# Side-chain changes in a nanobody against nucleoside 2-deoxyribosyltransferase

The target was nucleoside 2-deoxyribosyltransferase, an enzyme that moves deoxyribose between nucleobases. The site comprised a long loop and the helices and strands beside it.

Target sequence: MKITIVGNMSFLEKFREAKEFLEKQGHKIIVPEKDPMPEPIPPSVKKKAMEKFNENLKKSDAILVMNYTKDEKENHIGANTLMEMGMAFIIQKKIFVLNPSPEFCKDELEAIEVQFLDGDLSRIK

Starting nanobody: QWQLVESGGGLVQAGGSLRLSCTASGFPRPPDFMGWYRQTAGNEREWVAFIDLGDNTEYADSVKGRFTISRDNAKNTVYLQMNSLKPEDTAVYYCAAVHVKARTIRIYWGQGTPVTVSS

Here is the predicted structure of the unmutated complex.
Amino acid sequence: MKITIVGNMSFLEKFREAKEFLEKQGHKIIVPEKDPMPEPIPPSVKKKAMEKFNENLKKSDAILVMNYTKDEKENHIGANTLMEMGMAFIIQKKIFVLNPSPEFCKDELEAIEVQFLDGDLSRIK
Amino acid sequence: QWQLVESGGGLVQAGGSLRLSCTASGFPRPPDFMGWYRQTAGNEREWVAFIDLGDNTEYADSVKGRFTISRDNAKNTVYLQMNSLKPEDTAVYYCAAVHVKARTIRIYWGQGTPVTVSS
């Protein structure tokens, strides 16, 4: 399965570890890499980044949301990640979520029919 | 092996003009965007003007109508024409080049070019 990882870039090391594990299972994994840019970034750069994400999402089978706890926000999912989950939903791609939903977006994740992994990457078939 | 070579800064009186240049070389593919950020003392860098490979331009509100970004594709060079300069335009101007992939953004910084606008 071709899977694009999404999530907070502070967990990039965990994304790379997940890539190694899942590729041994026969999947193809895309890990995001993003240099910090001073905020706000030019809107056209953000737009281009979203367009490129959508182009590669069309070529993927699924996204994997790697939602870890950050700064007392349990299993946090940021605004960019929620937007990317919405894109995956509308073009009918599978959405895996590593950890349980954060409270603030519980209804949204249920509505778009995400597959929770309960911390276990081996559940991706 | 990539380089961003900046030029054109200096001291100018309010109401004056300066032209900044930035030449890109050694990139495995052309940057998707080139432009400038600027930084004043004690503040974070802020974007000023950007141009993409299709010559679409974008400006921060504070410089619209006064600054013009342009590209010479033959020289892989972008220019920032800064007109009607104000003391608040005083900053170090950093050329920036951006590669955009799926979830991957790479930003490359020039060395910085000081611009001082005196009243």

Numbering was sequential along each chain, without an antibody scheme. The binder's CDR3 initially ran along target Glu33 to Asp35, while its framework, CDR1 and CDR2 covered the stretch from Met37 to Lys48. All structures and outcomes here were computed, not measured. Each round changed the parent sequence, meaning the best design up to that point.

## 1. I105L/I107A

I105L/I107A was predicted to be a roughly neutral change. Leu105 lost the backbone hydrogen bonds to target Glu33 and Asp35 and lay against Met37, Val45 and Ala49 instead. Ala107 scarcely reached the target, but binder Val98 met Met37. New nonpolar contacts may have offset the lost bonds. The parent sequence was kept.

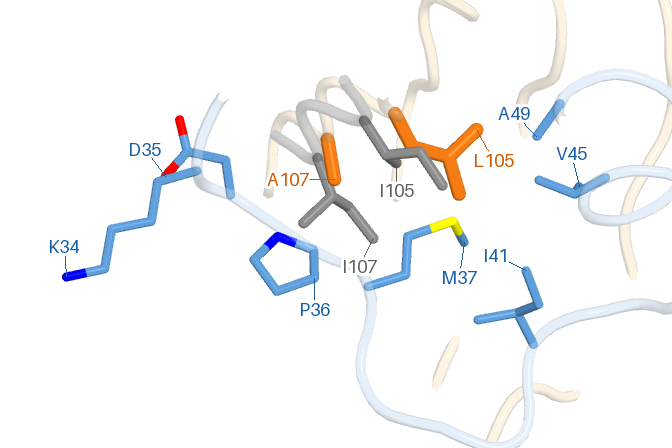
I105L/I107A near target Asp35, Met37 and Val45, with old side chains gray, new ones orange and target residues blue. In every panel, a dashed line is a polar contact in that particular model; a bond that most other predictions lack is treated as absent in the text.

## 2. V100I/R103Y

Predicted engagement of the target intensified with V100I/R103Y, which became the parent sequence. Ile100 kept target Lys48 and exchanged Ala49 for Lys52. Tyr103 gave up arginine's salt bridge to target Glu84 and its packing partners, but reached Ile30, hydrogen-bonded to Asn56 and paired its backbone with that of Glu33. The gain could not be assigned to either change alone.

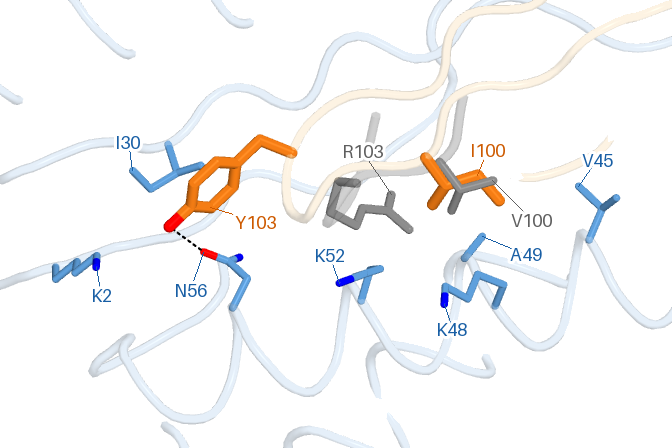
V100I/R103Y near target Ile30, Lys48, Lys52 and Asn56, with the old binder laid onto the new pose.

## 3. I105V

Modelled binding stayed level with I105V, which was not kept. Valine, also β-branched but a carbon shorter, preserved the backbone bonds to target Glu33 and Asp35 and the contact with Lys34. The extra carbon seemed dispensable.

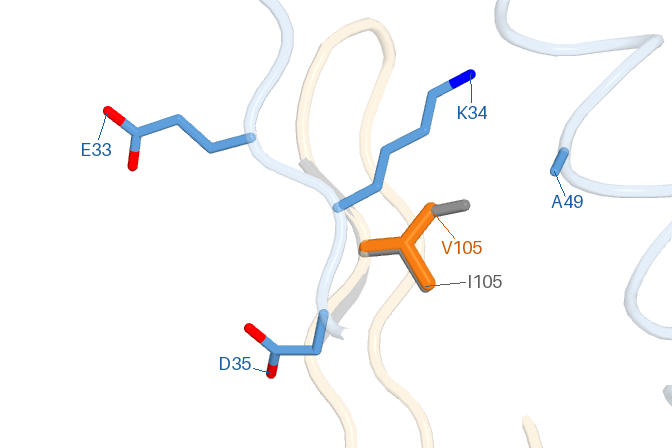
I105V beside target Glu33, Lys34 and Asp35.

## 4. P28T/I105V

With P28T/I105V in place, expected binding was about the same as for the parent sequence, which was retained. Binder position 28, in CDR1, had no lasting target contact as proline or threonine, and Val105 again reproduced isoleucine's contacts.

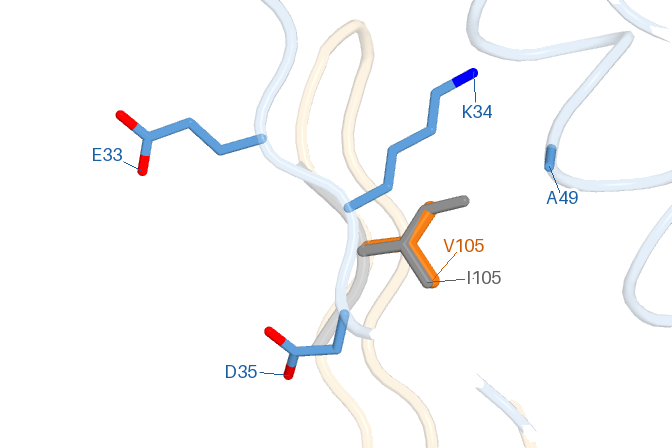
I105V with target Glu33 to Asp35 and Ala49.

## 5. F33I

F33I gave a worse predicted binder and was dropped. Binder Phe33 had rested against target Ser44, Val45 and Lys48, whereas isoleucine missed Lys48. Binder Tyr37 also lost its hydrogen bond to the target's Pro38 backbone. The broad ring probably spanned this helical surface better than a short, branched chain.

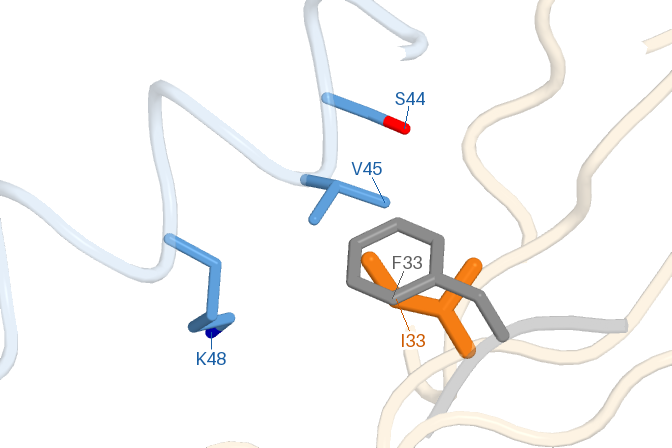
F33I against target Ser44, Val45 and Lys48.

## 6. T104Y

Computed engagement by the T104Y variant was essentially unchanged. Tyrosine lay against target Glu33, which threonine had only grazed, but the added contact brought no evident benefit. The parent sequence stood.

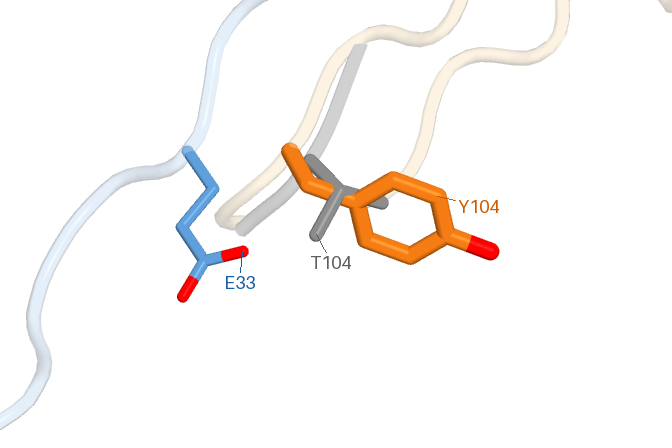
T104Y next to target Glu33.

## 7. D55G/T104N

Given D55G/T104N, predicted binding held level, and neither change was kept. Binder position 55, in CDR2, made no stable target contact before or after. Asn104 added a hydrogen bond to the target's Glu33 backbone, perhaps merely replacing one to water.

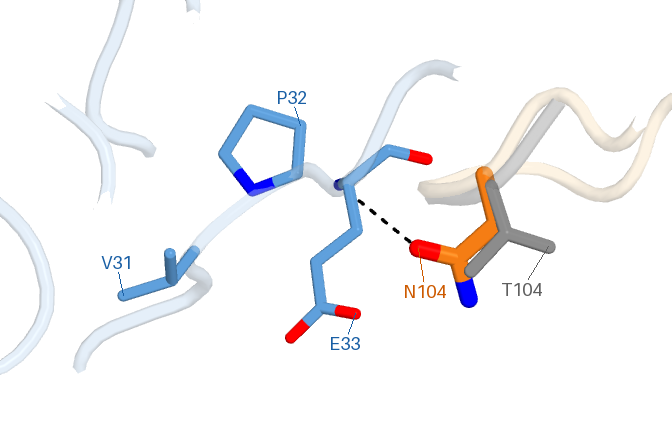
T104N near target Val31, Pro32 and Glu33.

## 8. E58L/A102W

With E58L/A102W, modelled binding was weaker than for the parent sequence, so the pair was discarded. Binder Glu58 had hydrogen-bonded to the side chain and backbone of target Ser44. Leucine's side chain could not, and touched only Pro42. Trp102 contacted target Asn56, as alanine had. The lost bonds were a plausible cause, although tryptophan's bulk could have contributed.

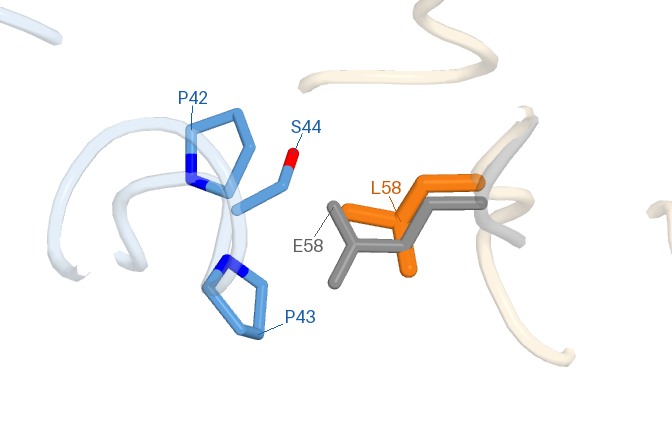
E58L beside target Pro42, Pro43 and Ser44.

## 9. I105W

I105W was predicted to bind worse and was set aside. Tryptophan kept the backbone bonds and extended to target Met37, Ile41 and Ala49, while binder Tyr37 lost its hydrogen bond to target Pro38. Accommodating the large ring may have disturbed the neighbouring interface enough to outweigh the extra packing.

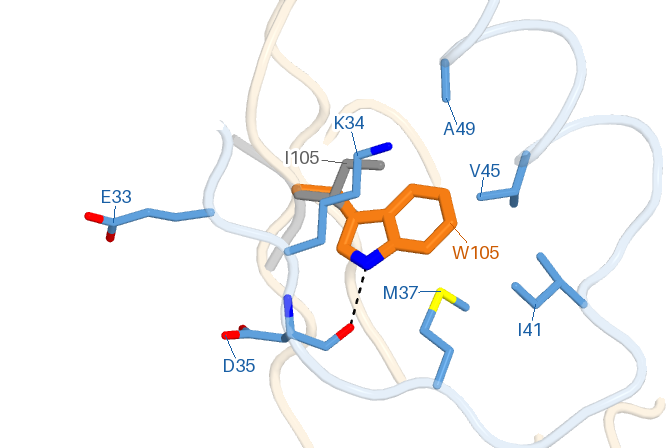
I105W among target Asp35, Met37, Ile41 and Ala49.

## 10. H99L/A102G

Computed engagement strengthened with H99L/A102G, and both changes entered the parent sequence. Binder position 99 had no persistent target contact either way. Gly102 lost alanine's contact with target Asn56, but neighbouring Tyr103 gained target Val6, Lys34 and a hydrogen bond to Glu84. Glycine's flexibility may have let the loop reseat, though an indirect effect of Leu99 remained possible.

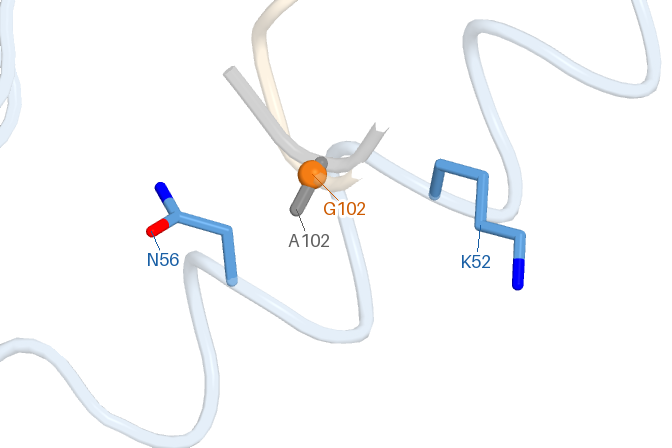
A102G near target Lys52 and Asn56.

## 11. R29Y

Expected binding stayed level with R29Y, which was not adopted. Neither side chain at this CDR1 position held a target contact. Binder Trp47 and Glu58 lost their packing against target Ile41 and Pro42, respectively, at no apparent cost.

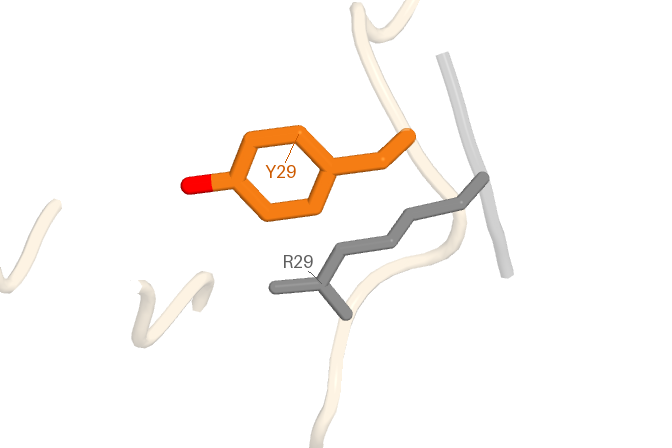
R29Y, with no target residue close enough to be drawn.

## 12. Y103H

With Y103H in place, predicted binding was stronger, and the variant became the parent sequence. Histidine kept target Thr4, Ile30, Pro32 and Phe53 and the backbone pairing with Glu33. It gave up Val6, Lys34 and Glu84 but hydrogen-bonded to the Ile5 backbone. A smaller ring with polar nitrogens apparently suited this largely nonpolar pocket bordered by strand backbone.

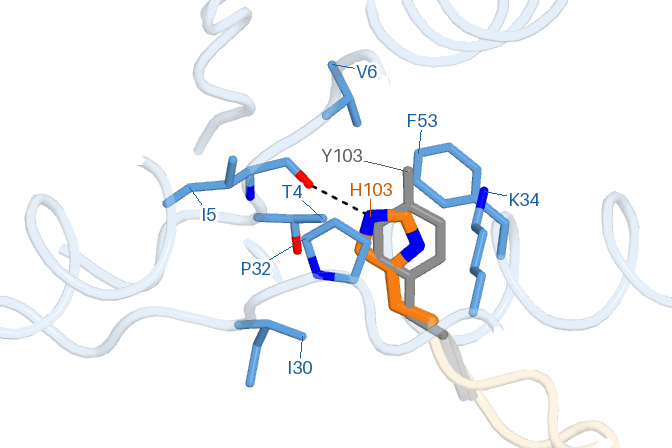
Y103H among target Thr4, Ile5, Ile30, Pro32 and Phe53.

## 13. H103R/R106Y

H103R/R106Y gave a far worse predicted binder and was dropped. Arg103 formed a salt bridge with target Glu84 but lost Thr4, Ile5, Ile30 and the Glu33 pairing. Tyr106 forfeited the salt bridge to target Asp35, and binder Ile105 lost its bond to Glu33. Either change could have loosened CDR3.

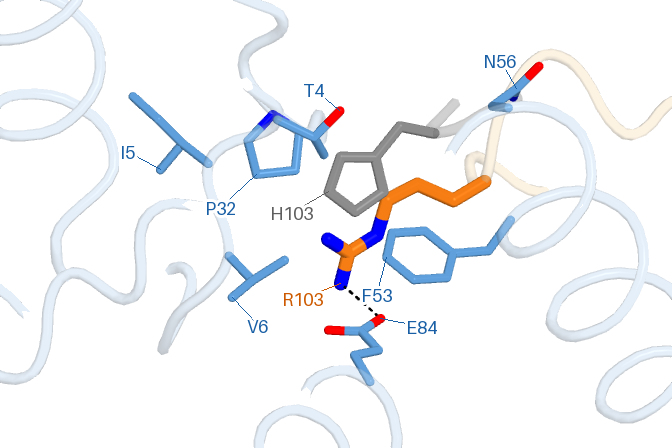
H103R near target Pro32, Phe53 and Glu84.

## 14. H103R

Modelled engagement waned sharply with H103R alone, so histidine stayed. Arginine retained target Thr4, Pro32, Phe53 and the Ile5 bond, yet lost Ile30 and the backbone pairing with Glu33. A long, charged chain probably fitted the pocket poorly and was costly to remove from water.

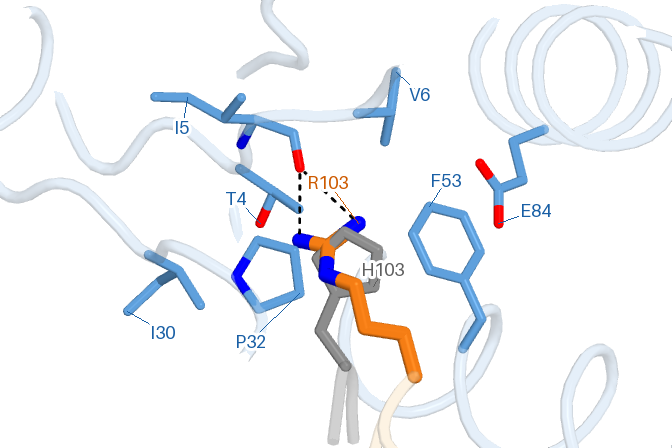
H103R among target Thr4, Ile5, Ile30 and Phe53.

## 15. G102E

Given G102E, computed binding remained level, and glycine was retained. Glutamate formed a salt bridge with target Lys59 but sat near the like charge of Glu55. Binder His103 lost target Ile5, Pro32 and Phe53, while binder Arg106 gained a salt bridge to Glu33. Gains and losses seemed to cancel.

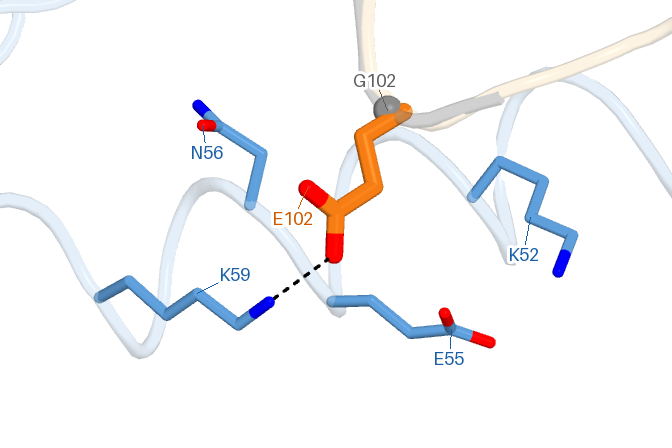
G102E near target Glu55, Asn56 and Lys59.

## 16. T104N/I105Q

With T104N/I105Q, predicted binding was far weaker than for the parent sequence, which was kept. Asn104 bonded to the target's Glu33 backbone, but Gln105 lost its own pairing there and contacted Met37 and Ala49. Binder His103 lost target Thr4, Ile30 and Glu33. T104N had been tolerated in an earlier background, which cast suspicion on polar glutamine without isolating it.

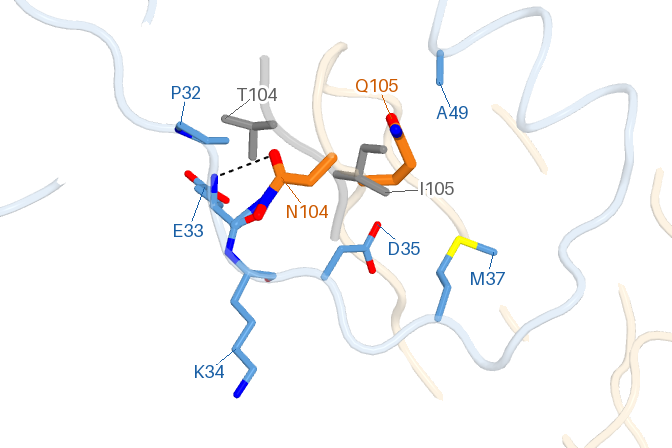
T104N/I105Q along target Pro32 to Asp35, Met37 and Ala49.

## 17. T104V/R106Y

T104V/R106Y was expected to bind far worse and was discarded. Val104 touched target Pro32 instead of Glu33, and Tyr106 lost the Asp35 salt bridge. Binder His103 again lost target Thr4, Ile30 and Glu33, suggesting that changes nearby could unseat it.

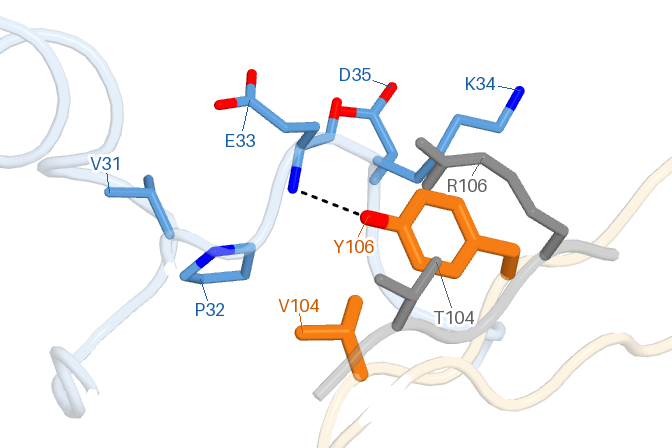
T104V/R106Y along target Val31 to Asp35.

## 18. I100V/H103R

Predicted engagement fell steeply with I100V/H103R, which was not kept. Val100 preserved isoleucine's contacts. Arg103 bridged to target Glu84 but lost most of histidine's partners, and binder Ile105 lost its backbone bonds to target Glu33 and Asp35. Judging from round 14, arginine alone could have explained the fall.

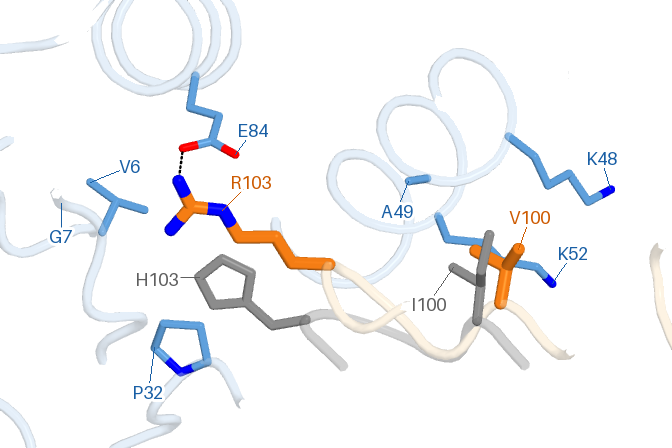
I100V/H103R near target Pro32, Lys48, Lys52 and Glu84.

## The resulting design and what the target favored

The best design came from round 12. It carried H99L/V100I/A102G/R103H and was predicted to bind far better than the starting nanobody, with a confidently modelled interface.

Final sequence: QWQLVESGGGLVQAGGSLRLSCTASGFPRPPDFMGWYRQTAGNEREWVAFIDLGDNTEYADSVKGRFTISRDNAKNTVYLQMNSLKPEDTAVYYCAAVLIKGHTIRIYWGQGTPVTVSS

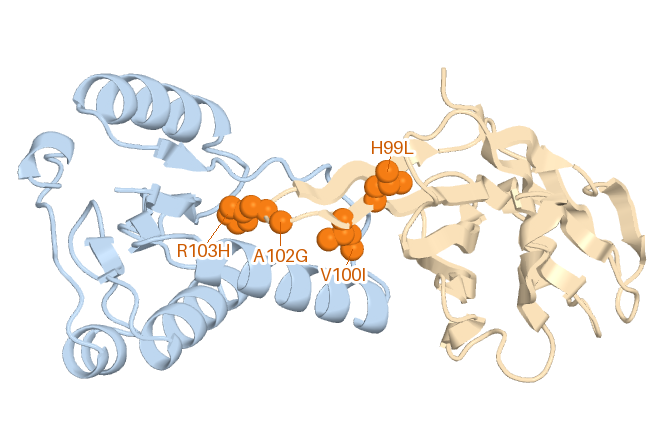
The final complex, with the target pale blue, the binder pale orange and side chains that differ from the start as orange spheres.

The predictions favored a compact, hydrogen-bonding ring at binder position 103, where histidine beat tyrosine and far outdid arginine. Every large drop coincided with this residue losing target Ile30 and its backbone pairing with Glu33. Alongside it, they favored β-branched isoleucine or valine at 105 and arginine at 106 facing target Asp35, although 106 was never changed alone. Binder Leu99, Ile100 and Gly102 arrived in paired changes, so their individual value remained uncertain.

Outside CDR3, the predictions favored an aromatic ring at binder position 33 and probably a hydrogen-bond acceptor at 58 for target Ser44. Binder Tyr37, Arg45, Trp47, Phe50 and Trp109 covered the target's proline-rich stretch and were never varied. Changes at binder positions 28, 29 and 55 offered no evident gain. The models argued against arginine at 103, tryptophan and possibly glutamine at 105, and combinations that pulled CDR3 away from the target's backbone.